The target is a helix-turn-helix DNA-binding domain protein from an unclassified Zitchvirus, possibly just one domain of it.

Target sequence: MTDKPRLLRQGQAAEYIGVGISTIQRMIASGALPTVQLTPKGWPMIDRHDLDAYIEQRKQAKEIAG

Starting antibody Fv: VH: QVQLQQSGAELMKPGASVKISCKATGYSITEDFVEWVKQRPGHGLEWIGEINAGFGLINYNEKFKGKATFTADTSSNTAYMQLSSLTSEDSAVYYCARFSDGKTDAFDYWGQGTSVTVSS VL: DIKMTQSPSSMYASLGERVTITCKASQDISNKLSWFQQKPGKSPKTLIYRASTLFDGVPSRFSGSGSGQDYSLTISSLEYEDMGIYYCLQDQSLPPTFGSGTKLEIK

Folding the sequences together gives this model.
């Protein structure tokens, strides 16, 4: 049995990739990380698969233009 | 110890572009955000935007989109801001600062500032 | 954008006097507030972060307090070296926004 949730709160997402919550919020603000809201009044969540995709994309990315 | 060293003062003509550097020592610019701030007399301090070269993240203040462009060179540990299509409104002192997620979680160290003067 | 209302815009105070400068945010900023000091011709220097945490090397006469929307910087006993302009900054939401500044002069 796996107990790894797919949808994470911002704090859990930060812990998952080893950063602080401020970095998660900035990833959301830049559009690099989408959020999921399951109910109209629910907290926005982060899909772990989107975090994994972001990491995979960074493994192949070059430096930011410069 | 953390230090941010900016490039020197610039005297520019209207319509030109200028590129300001911010060289970091004491940490890697891939770890933290480099923040860019504008200061004009009578206008206070305005946030221009930020870059984190490690995560490939750029956020611009909407007011400065199209005016400012951020880049970074991780091999020299230096962040850059380019200002395009200069007008007299761009005459200001420009600062870089560090935002350290995982340390202070705030703007903690500031560069010495770069004065840009655009002739009228 | 979160608006920061800083007061007073300027003030005169005597050596040894207790000085208080305030910032009010247009919404809750969850203690994501910093205080900076800027002397003429110099860059800003960080005094306080996370509303109340003293930055390394800052004299203990400086303190920060507040929560929610209301924050204060206090200098317990004013020194000549404390003259300058003081700014607050919120970084709870992008864009981070500064107060308009408080010019502190010794009379």
């Amino acid at each position: 049995m796996t107990d790894k949730p797919r949808l994470l709160r911002q704090g859990q997402a930060a812990e998952y990739i080893g950063v602080g919550i401020s970095t998660i919020q900035r990833m959301i603000a830049s559009g690099a990380l989408p959020t999921v809201q399951l109910t109209p009044k629910g907290w926005p969540m982060i899909d772990r698969h989107d975090l994994d995709a972001y990491i995979e994309q960074r493994k192949q990315a070059k430096e930011i233009a410069g | 110890q953390v230090q941010l060293q900016q490039s020197g003062a610039e005297l520019m003509k209207p319509g030109a572009s200028v590129k300001i550097s911010c060289k970091a020592t004491g940490y890697s610019i891939t770890e933290d955000f480099v923040e860019w701030v504008k200061q004009r007399p009578g206008h206070g301090l305005e946030w221009i935007g930020e870059i984190n070269a490690g995560f490939g993240l750029i956020n611009y203040n909407e007011k400065f989109k199209g005016k400012a462009t951020f880049t970074a060179d991780t091999s020299s540990n230096t962040a850059y801001m380019q200002l395009s299509s200069l007008t007299s409104e761009d005459s200001a002192v420009y600062y870089c600062a560090r935002f350290s997620d995982g340390k202070t979680d705030a703007f903690d160290y500031w560069g010495q500032g770069t004065s840009v003067t655009v002739s009228s | 954008d979160i608006k920061m209302t800083q007061s007073p815009s300027s003030m005169y105070a005597s050596l040894g006097e207790r000085v208080t400068i305030t910032c009010k945010a247009s919404q809750d900023i969850s203690n994501k507030l910093s205080w900076f000091q800027q002397k003429p011709g110099k860059s800003p220097k960080t005094l306080i972060y996370r509303a109340s945490t003293l930055f390394d090397g800052v004299p203990s006469r400086f303190s920060g307090s507040g929560s929610g929307q209301d924050y204060s910087l206090t200098i317990s006993s004013l020194e000549y070296e404390d003259m300058g302009i003081y700014y607050c900054l919120q970084d709870q939401s992008l864009p981070p926004t500064f107060g308009s500044g408080t010019k502190l002069e010794i009379k």

The site covers the target's helical stretch from Ser22 to Ser30, the preceding loop around Val19 and Gly20, helical Tyr54 and Arg58, and the tail. Numbering runs sequentially along each chain. Binder residues are marked heavy-chain or light-chain, and unmarked residues are the target's. All structures, and the effects judged from their interfaces, are computed rather than measured.

Initially, heavy-chain Phe33, Glu50 and Phe99 surround Arg26, with Glu50 forming a salt bridge. The CDR-H2 backbone hydrogen-bonds to Tyr54 and Arg58, while CDR-H3 reaches Gly20, Ser22 and Thr23. Each mutant is built on, and compared with, the current lead.

What does heavy-chain E35D+G54D+I58T+F99I do to the starting design?

Prediction: The combination is computed to be unfavorable. In CDR-H3, isoleucine only grazes Ser22 and Arg26, where phenylalanine lay against both. In CDR-H2, heavy-chain Asp54 loses glycine's backbone hydrogen bond to Arg58, and heavy-chain Thr58 gives up the contact with Ile64. The pose also shifts, so no single mutation can be blamed.

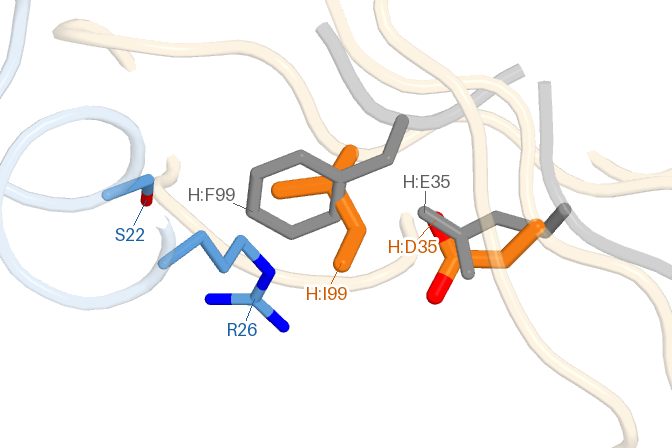
Heavy-chain F99I and E35D near Ser22 and Arg26, with old side chains gray, new ones orange and target residues blue. In every panel, a dashed line is a polar contact in that particular model; the text goes by what most predictions agree on, which may be fewer bonds.

How does heavy-chain G102L fare in CDR-H3?

Prediction: Predicted affinity rises. Glycine made no lasting contact, whereas leucine packs against Val19. Pairing two aliphatic side chains probably buries enough nonpolar surface to outweigh the contact lost between heavy-chain Phe55 and Thr23. This mutant becomes the current lead.

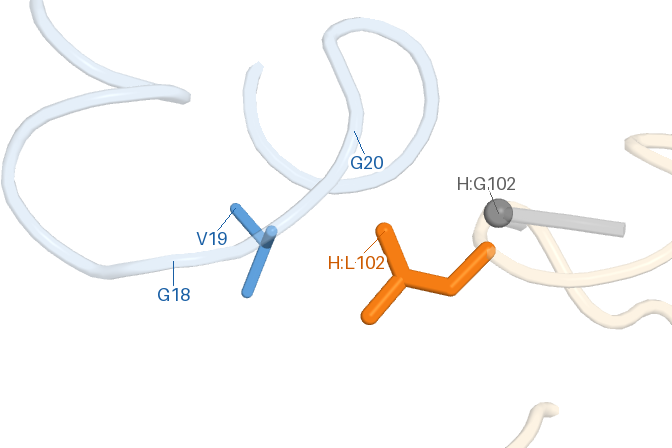
Heavy-chain G102L beside Gly18, Val19 and Gly20.

What follows from heavy-chain G56L+L102G+D105N?

Prediction: Predicted affinity falls. Heavy-chain Leu56 now rests against Arg58, but the backbone bonds to that arginine from heavy-chain Ala53 and Gly54 give way to one from heavy-chain Phe55. Heavy-chain Asn105 keeps aspartate's bond to Ser22. Returning to glycine at heavy-chain 102 forfeits its Val19 contact, a likely part of the cost.

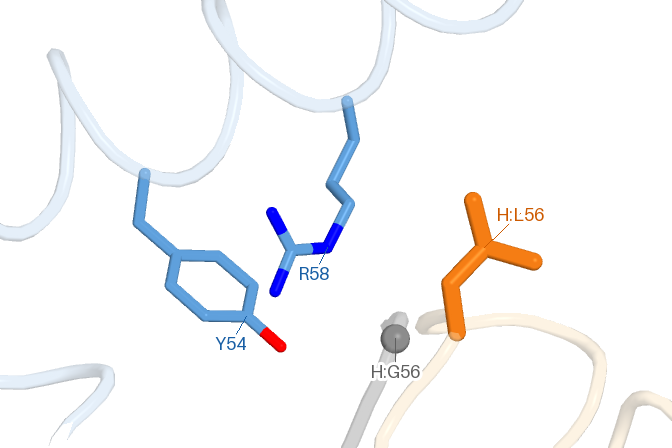
Heavy-chain G56L beside Tyr54 and Arg58.

Consider heavy-chain E50F+A53P+F55L+S100G: what happens?

Prediction: The set is computed to be favorable and becomes the current lead. Heavy-chain Phe50 lies against Arg26 without glutamate's salt bridge, but heavy-chain Glu35 in CDR-H1 takes over that role. An arginine suits both partners, since its flat, charged tip can stack on a ring while pairing with a carboxylate.

Heavy-chain Pro53 keeps the backbone bond to Arg58 and may stiffen CDR-H2. Heavy-chain Leu55 leaves Val19, retains its contacts with Tyr54 and adds a backbone bond to Arg58. Heavy-chain position 100 stays clear of the target. The credit belongs to the group.

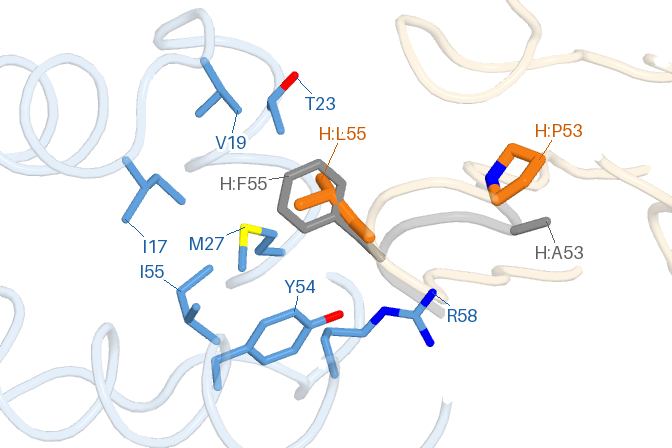
Heavy-chain F55L and A53P amid target residues including Val19, Tyr54 and Arg58.

What if heavy-chain L55F alone restores the ring?

Prediction: The reversal is computed to be unfavorable. Phenylalanine touches more of the target, reaching Ile17 and Val19 as well as Tyr54, yet loses the backbone bond to Arg58. In this setting, leucine seems to seat the loop better, so wider contact need not mean a better fit.

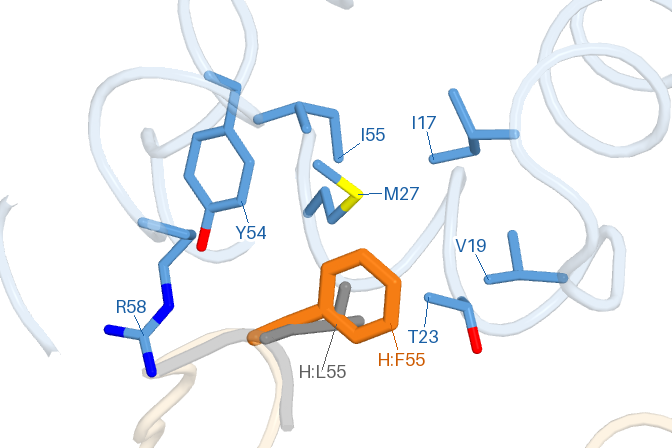
Heavy-chain L55F amid target residues including Ile17, Val19, Tyr54 and Arg58.

How does the interface respond to heavy-chain F50W+L57I+F99L with light-chain L94V?

Prediction: Predicted affinity falls sharply, and the complex can no longer be modelled reliably. In the current lead, all three heavy-chain residues pack against Arg26, with heavy-chain Leu57 also meeting Met27. Reshaping that enclosure may spoil the fit even though the replacements remain hydrophobic, but there are no dependable contacts to confirm it.

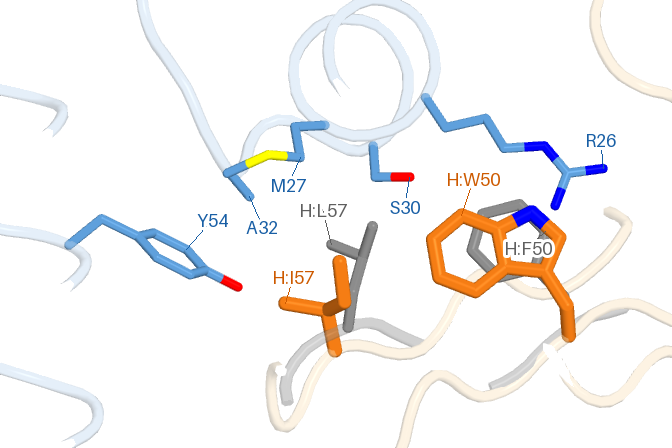
Heavy-chain L57I and F50W, laid onto the earlier pose, near Arg26, Met27 and Ser30.

What is the effect of heavy-chain G54Q in CDR-H2?

Prediction: It is computed to be strongly unfavorable. The backbone bond to Arg58 survives, although heavy-chain Asn59 loses its bond to Ser30 and heavy-chain Leu102 leaves Gly20. Other contacts form, and these exchanges hardly explain so large a drop. A long side chain may be awkward at this point in the loop.

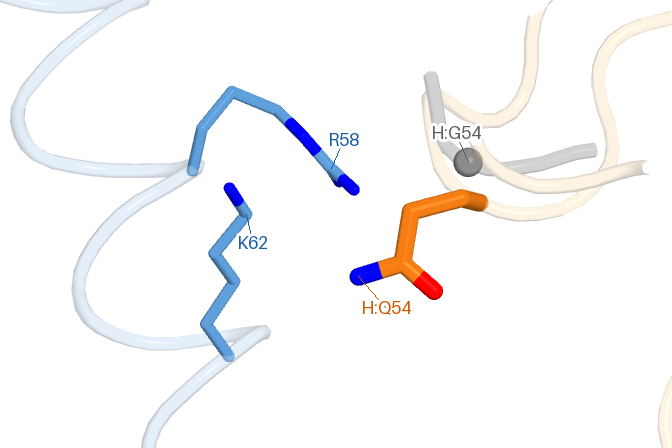
Heavy-chain G54Q near Arg58 and Lys62, with the old binder laid onto the new pose.

Where does heavy-chain E35T+L55V+L57G with light-chain L94S leave the design?

Prediction: Predicted affinity falls steeply, with no trustworthy binding arrangement. Threonine cannot replace glutamate's salt bridge to Arg26, glycine has no side chain to cover Arg26 and Met27, and valine has less reach toward Tyr54. These are plausible costs, inferred from the current lead's contacts.

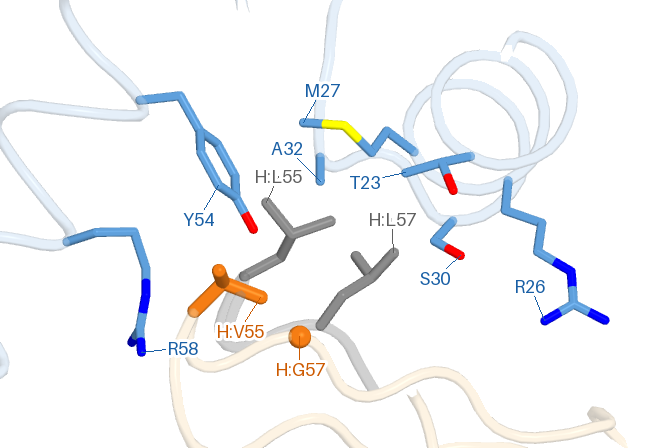
Heavy-chain L55V and L57G, laid onto the earlier pose, near Arg26, Met27, Tyr54 and Arg58.

What comes of three tyrosines, heavy-chain G54Y+L57Y+F99Y?

Prediction: Together they are computed to be highly unfavorable. Heavy-chain Tyr54 reaches Ile17 and Val19 but abandons the backbone bond to Arg58. Heavy-chain Tyr57 adds bonds to Ser30 and the Arg26 backbone, while heavy-chain Tyr99 packs as phenylalanine did. Meanwhile, the backbone bonds from heavy-chain Pro53 to Arg58 and heavy-chain Leu55 to Tyr54 vanish, suggesting that the added bulk dislodges CDR-H2.

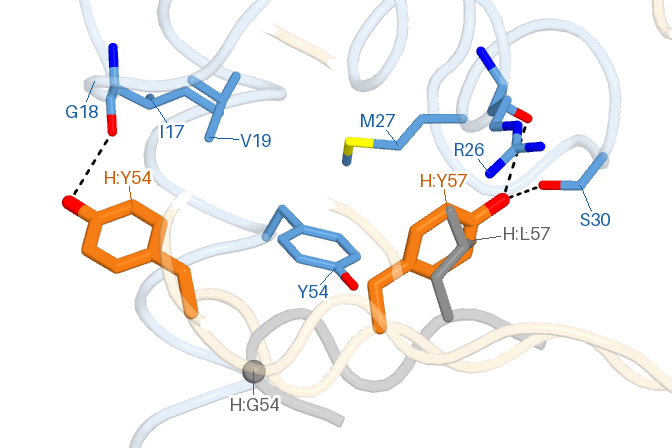
Heavy-chain L57Y and G54Y amid target residues including Ile17, Val19, Arg26, Met27 and Ser30.

How about heavy-chain G56Q+D101L with light-chain K32F?

Prediction: A large fall in predicted affinity results, and the pose is uncertain. Heavy-chain Asp101 had hydrogen-bonded to Thr23 and the Gly20 backbone, and light-chain Lys32 to Ser22. Leucine and phenylalanine side chains can make none of those bonds, which probably matters at this polar start of the helix.

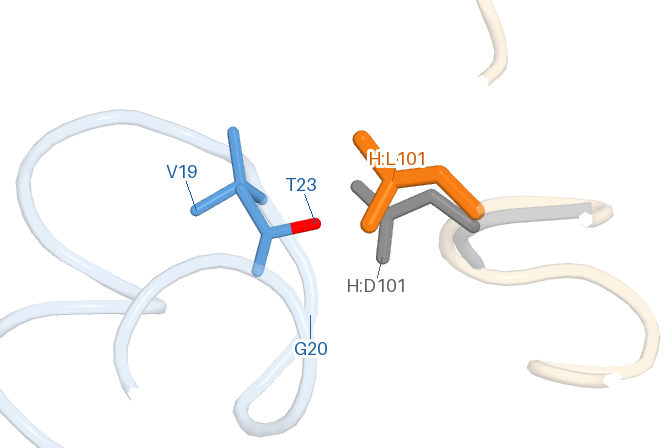
Heavy-chain D101L, laid onto the earlier pose, near Val19, Gly20 and Thr23.

What does heavy-chain N52H with light-chain D91T+P96E change?

Prediction: Predicted affinity rises, making this the current lead. In CDR-L3, proline had no stable contact, whereas glutamate gives Arg26 a second salt bridge. Light-chain Lys32 also gains a bond to Gln25. The other mutated positions stay off the target, so the new charge pair is the likeliest explanation, though it is not tested alone.

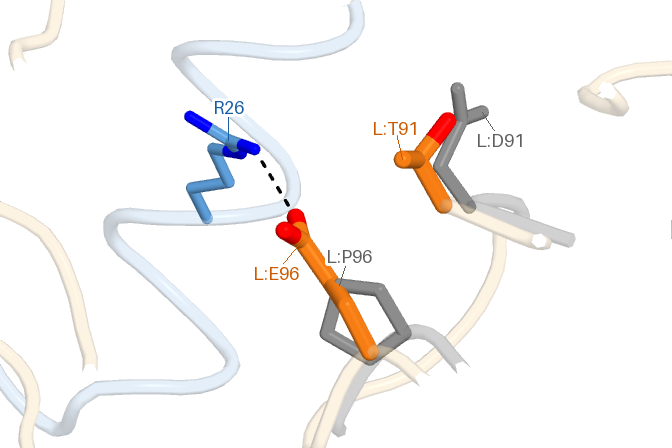
Light-chain P96E and D91T near Arg26.

Next, what does heavy-chain E35D+D105L with light-chain L94Q produce?

Prediction: This mutant is computed to be markedly unfavorable. Heavy-chain Asp35 preserves the Arg26 salt bridge, and light-chain Gln94 still meets Ala29. However, heavy-chain Leu105 merely brushes Ile21 and Ser22, losing aspartate's hydrogen bond to the serine. CDR-H2 also sheds contacts with Arg26, Tyr54 and Arg58, so the damage appears to be spread out.

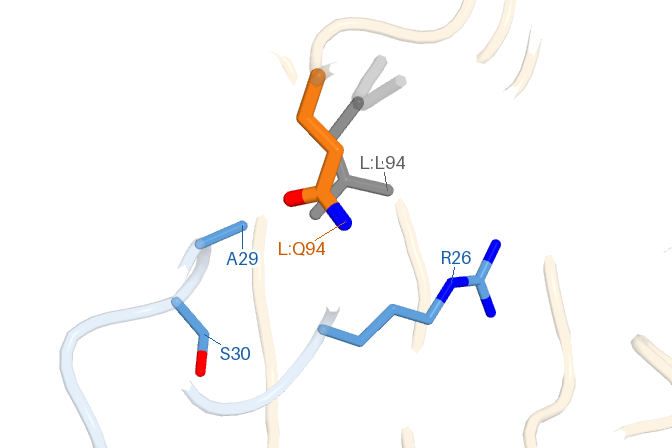
Light-chain L94Q near Arg26, Ala29 and Ser30.

What happens with heavy-chain L55M+N59Y+D101Y and light-chain L94I?

Prediction: Predicted affinity falls a long way. The tyrosines replace hydrogen bonds to Ser30, Gly20 and Thr23 with packing against Ala29, Val19 and Thr23. Methionine reaches Met27 but loses the backbone bond to Arg58, and isoleucine moves from Ala29 to Arg26. The new nonpolar contacts apparently cannot repay the lost polar ones.

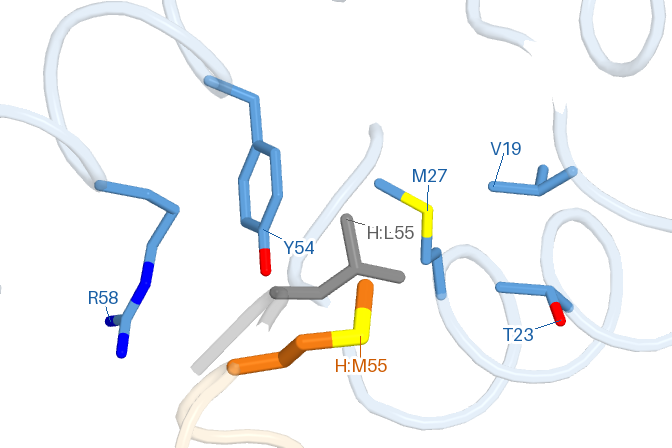
Heavy-chain L55M amid target residues including Met27, Tyr54 and Arg58.

How does heavy-chain G54A compare with the current lead?

Prediction: It is computed to be about neutral and is not kept. The backbone bond to Arg58 persists, though light-chain Lys32 loses its bond to Ser22. Set beside the glutamine result, this suggests that the position tolerates a methyl group better than a long side chain.

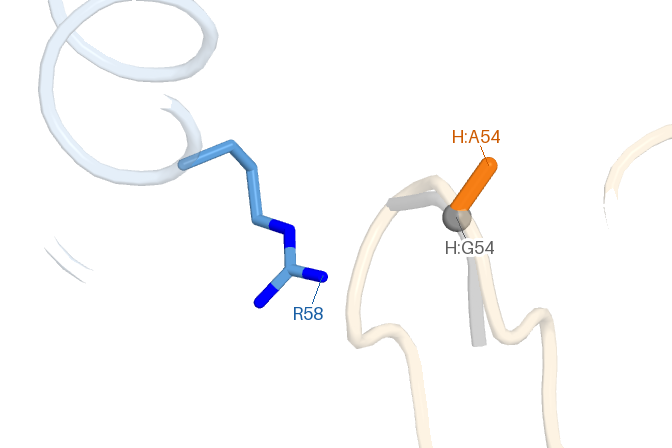
Heavy-chain G54A beside Arg58.

And what of heavy-chain I51V in CDR-H2?

Prediction: Predicted affinity is essentially unchanged, and the current lead stands. Isoleucine met Ile64 in the starting design, but neither it nor valine holds a target contact here, so trimming a carbon probably matters little.

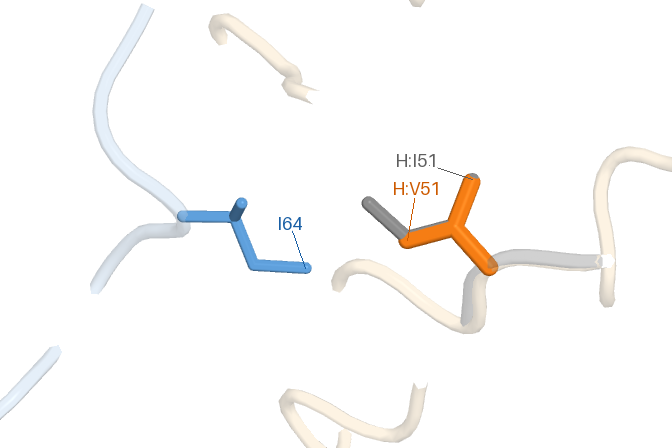
Heavy-chain I51V with Ile64.

The best design carries heavy-chain E50F+N52H+A53P+F55L+S100G+G102L and light-chain D91T+P96E. Its interface is confidently modelled, and its predicted affinity is far above that of the start.

Final sequence: VH: QVQLQQSGAELMKPGASVKISCKATGYSITEDFVEWVKQRPGHGLEWIGFIHPGLGLINYNEKFKGKATFTADTSSNTAYMQLSSLTSEDSAVYYCARFGDLKTDAFDYWGQGTSVTVSS VL: DIKMTQSPSSMYASLGERVTITCKASQDISNKLSWFQQKPGKSPKTLIYRASTLFDGVPSRFSGSGSGQDYSLTISSLEYEDMGIYYCLQTQSLPETFGSGTKLEIK

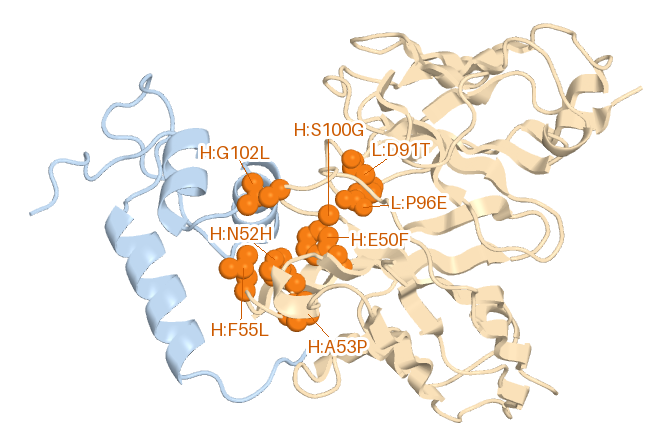
The final complex, with the target pale blue, the binder pale orange and side chains that differ from the start as orange spheres.

For this target, the predictions favor enclosing Arg26 with rings at heavy-chain 33, 50 and 99, leucine at heavy-chain 57, and carboxylates at heavy-chain 35 and light-chain 96. They favor a CDR-H2 backbone bonded to Tyr54 and Arg58, with glycine or alanine at heavy-chain 54 and leucine at heavy-chain 55. Val19 suits an aliphatic partner such as heavy-chain Leu102.

Ser22, Thr23, Gln25 and Ser30 are best served by hydrogen-bonding side chains: heavy-chain Asp101, Asp105 and Asn59, and light-chain Lys32, although this evidence comes from combined mutations. The predictions argue against replacing those polar groups with hydrophobic ones, stripping the packing around Arg26, or adding bulk at heavy-chain 54.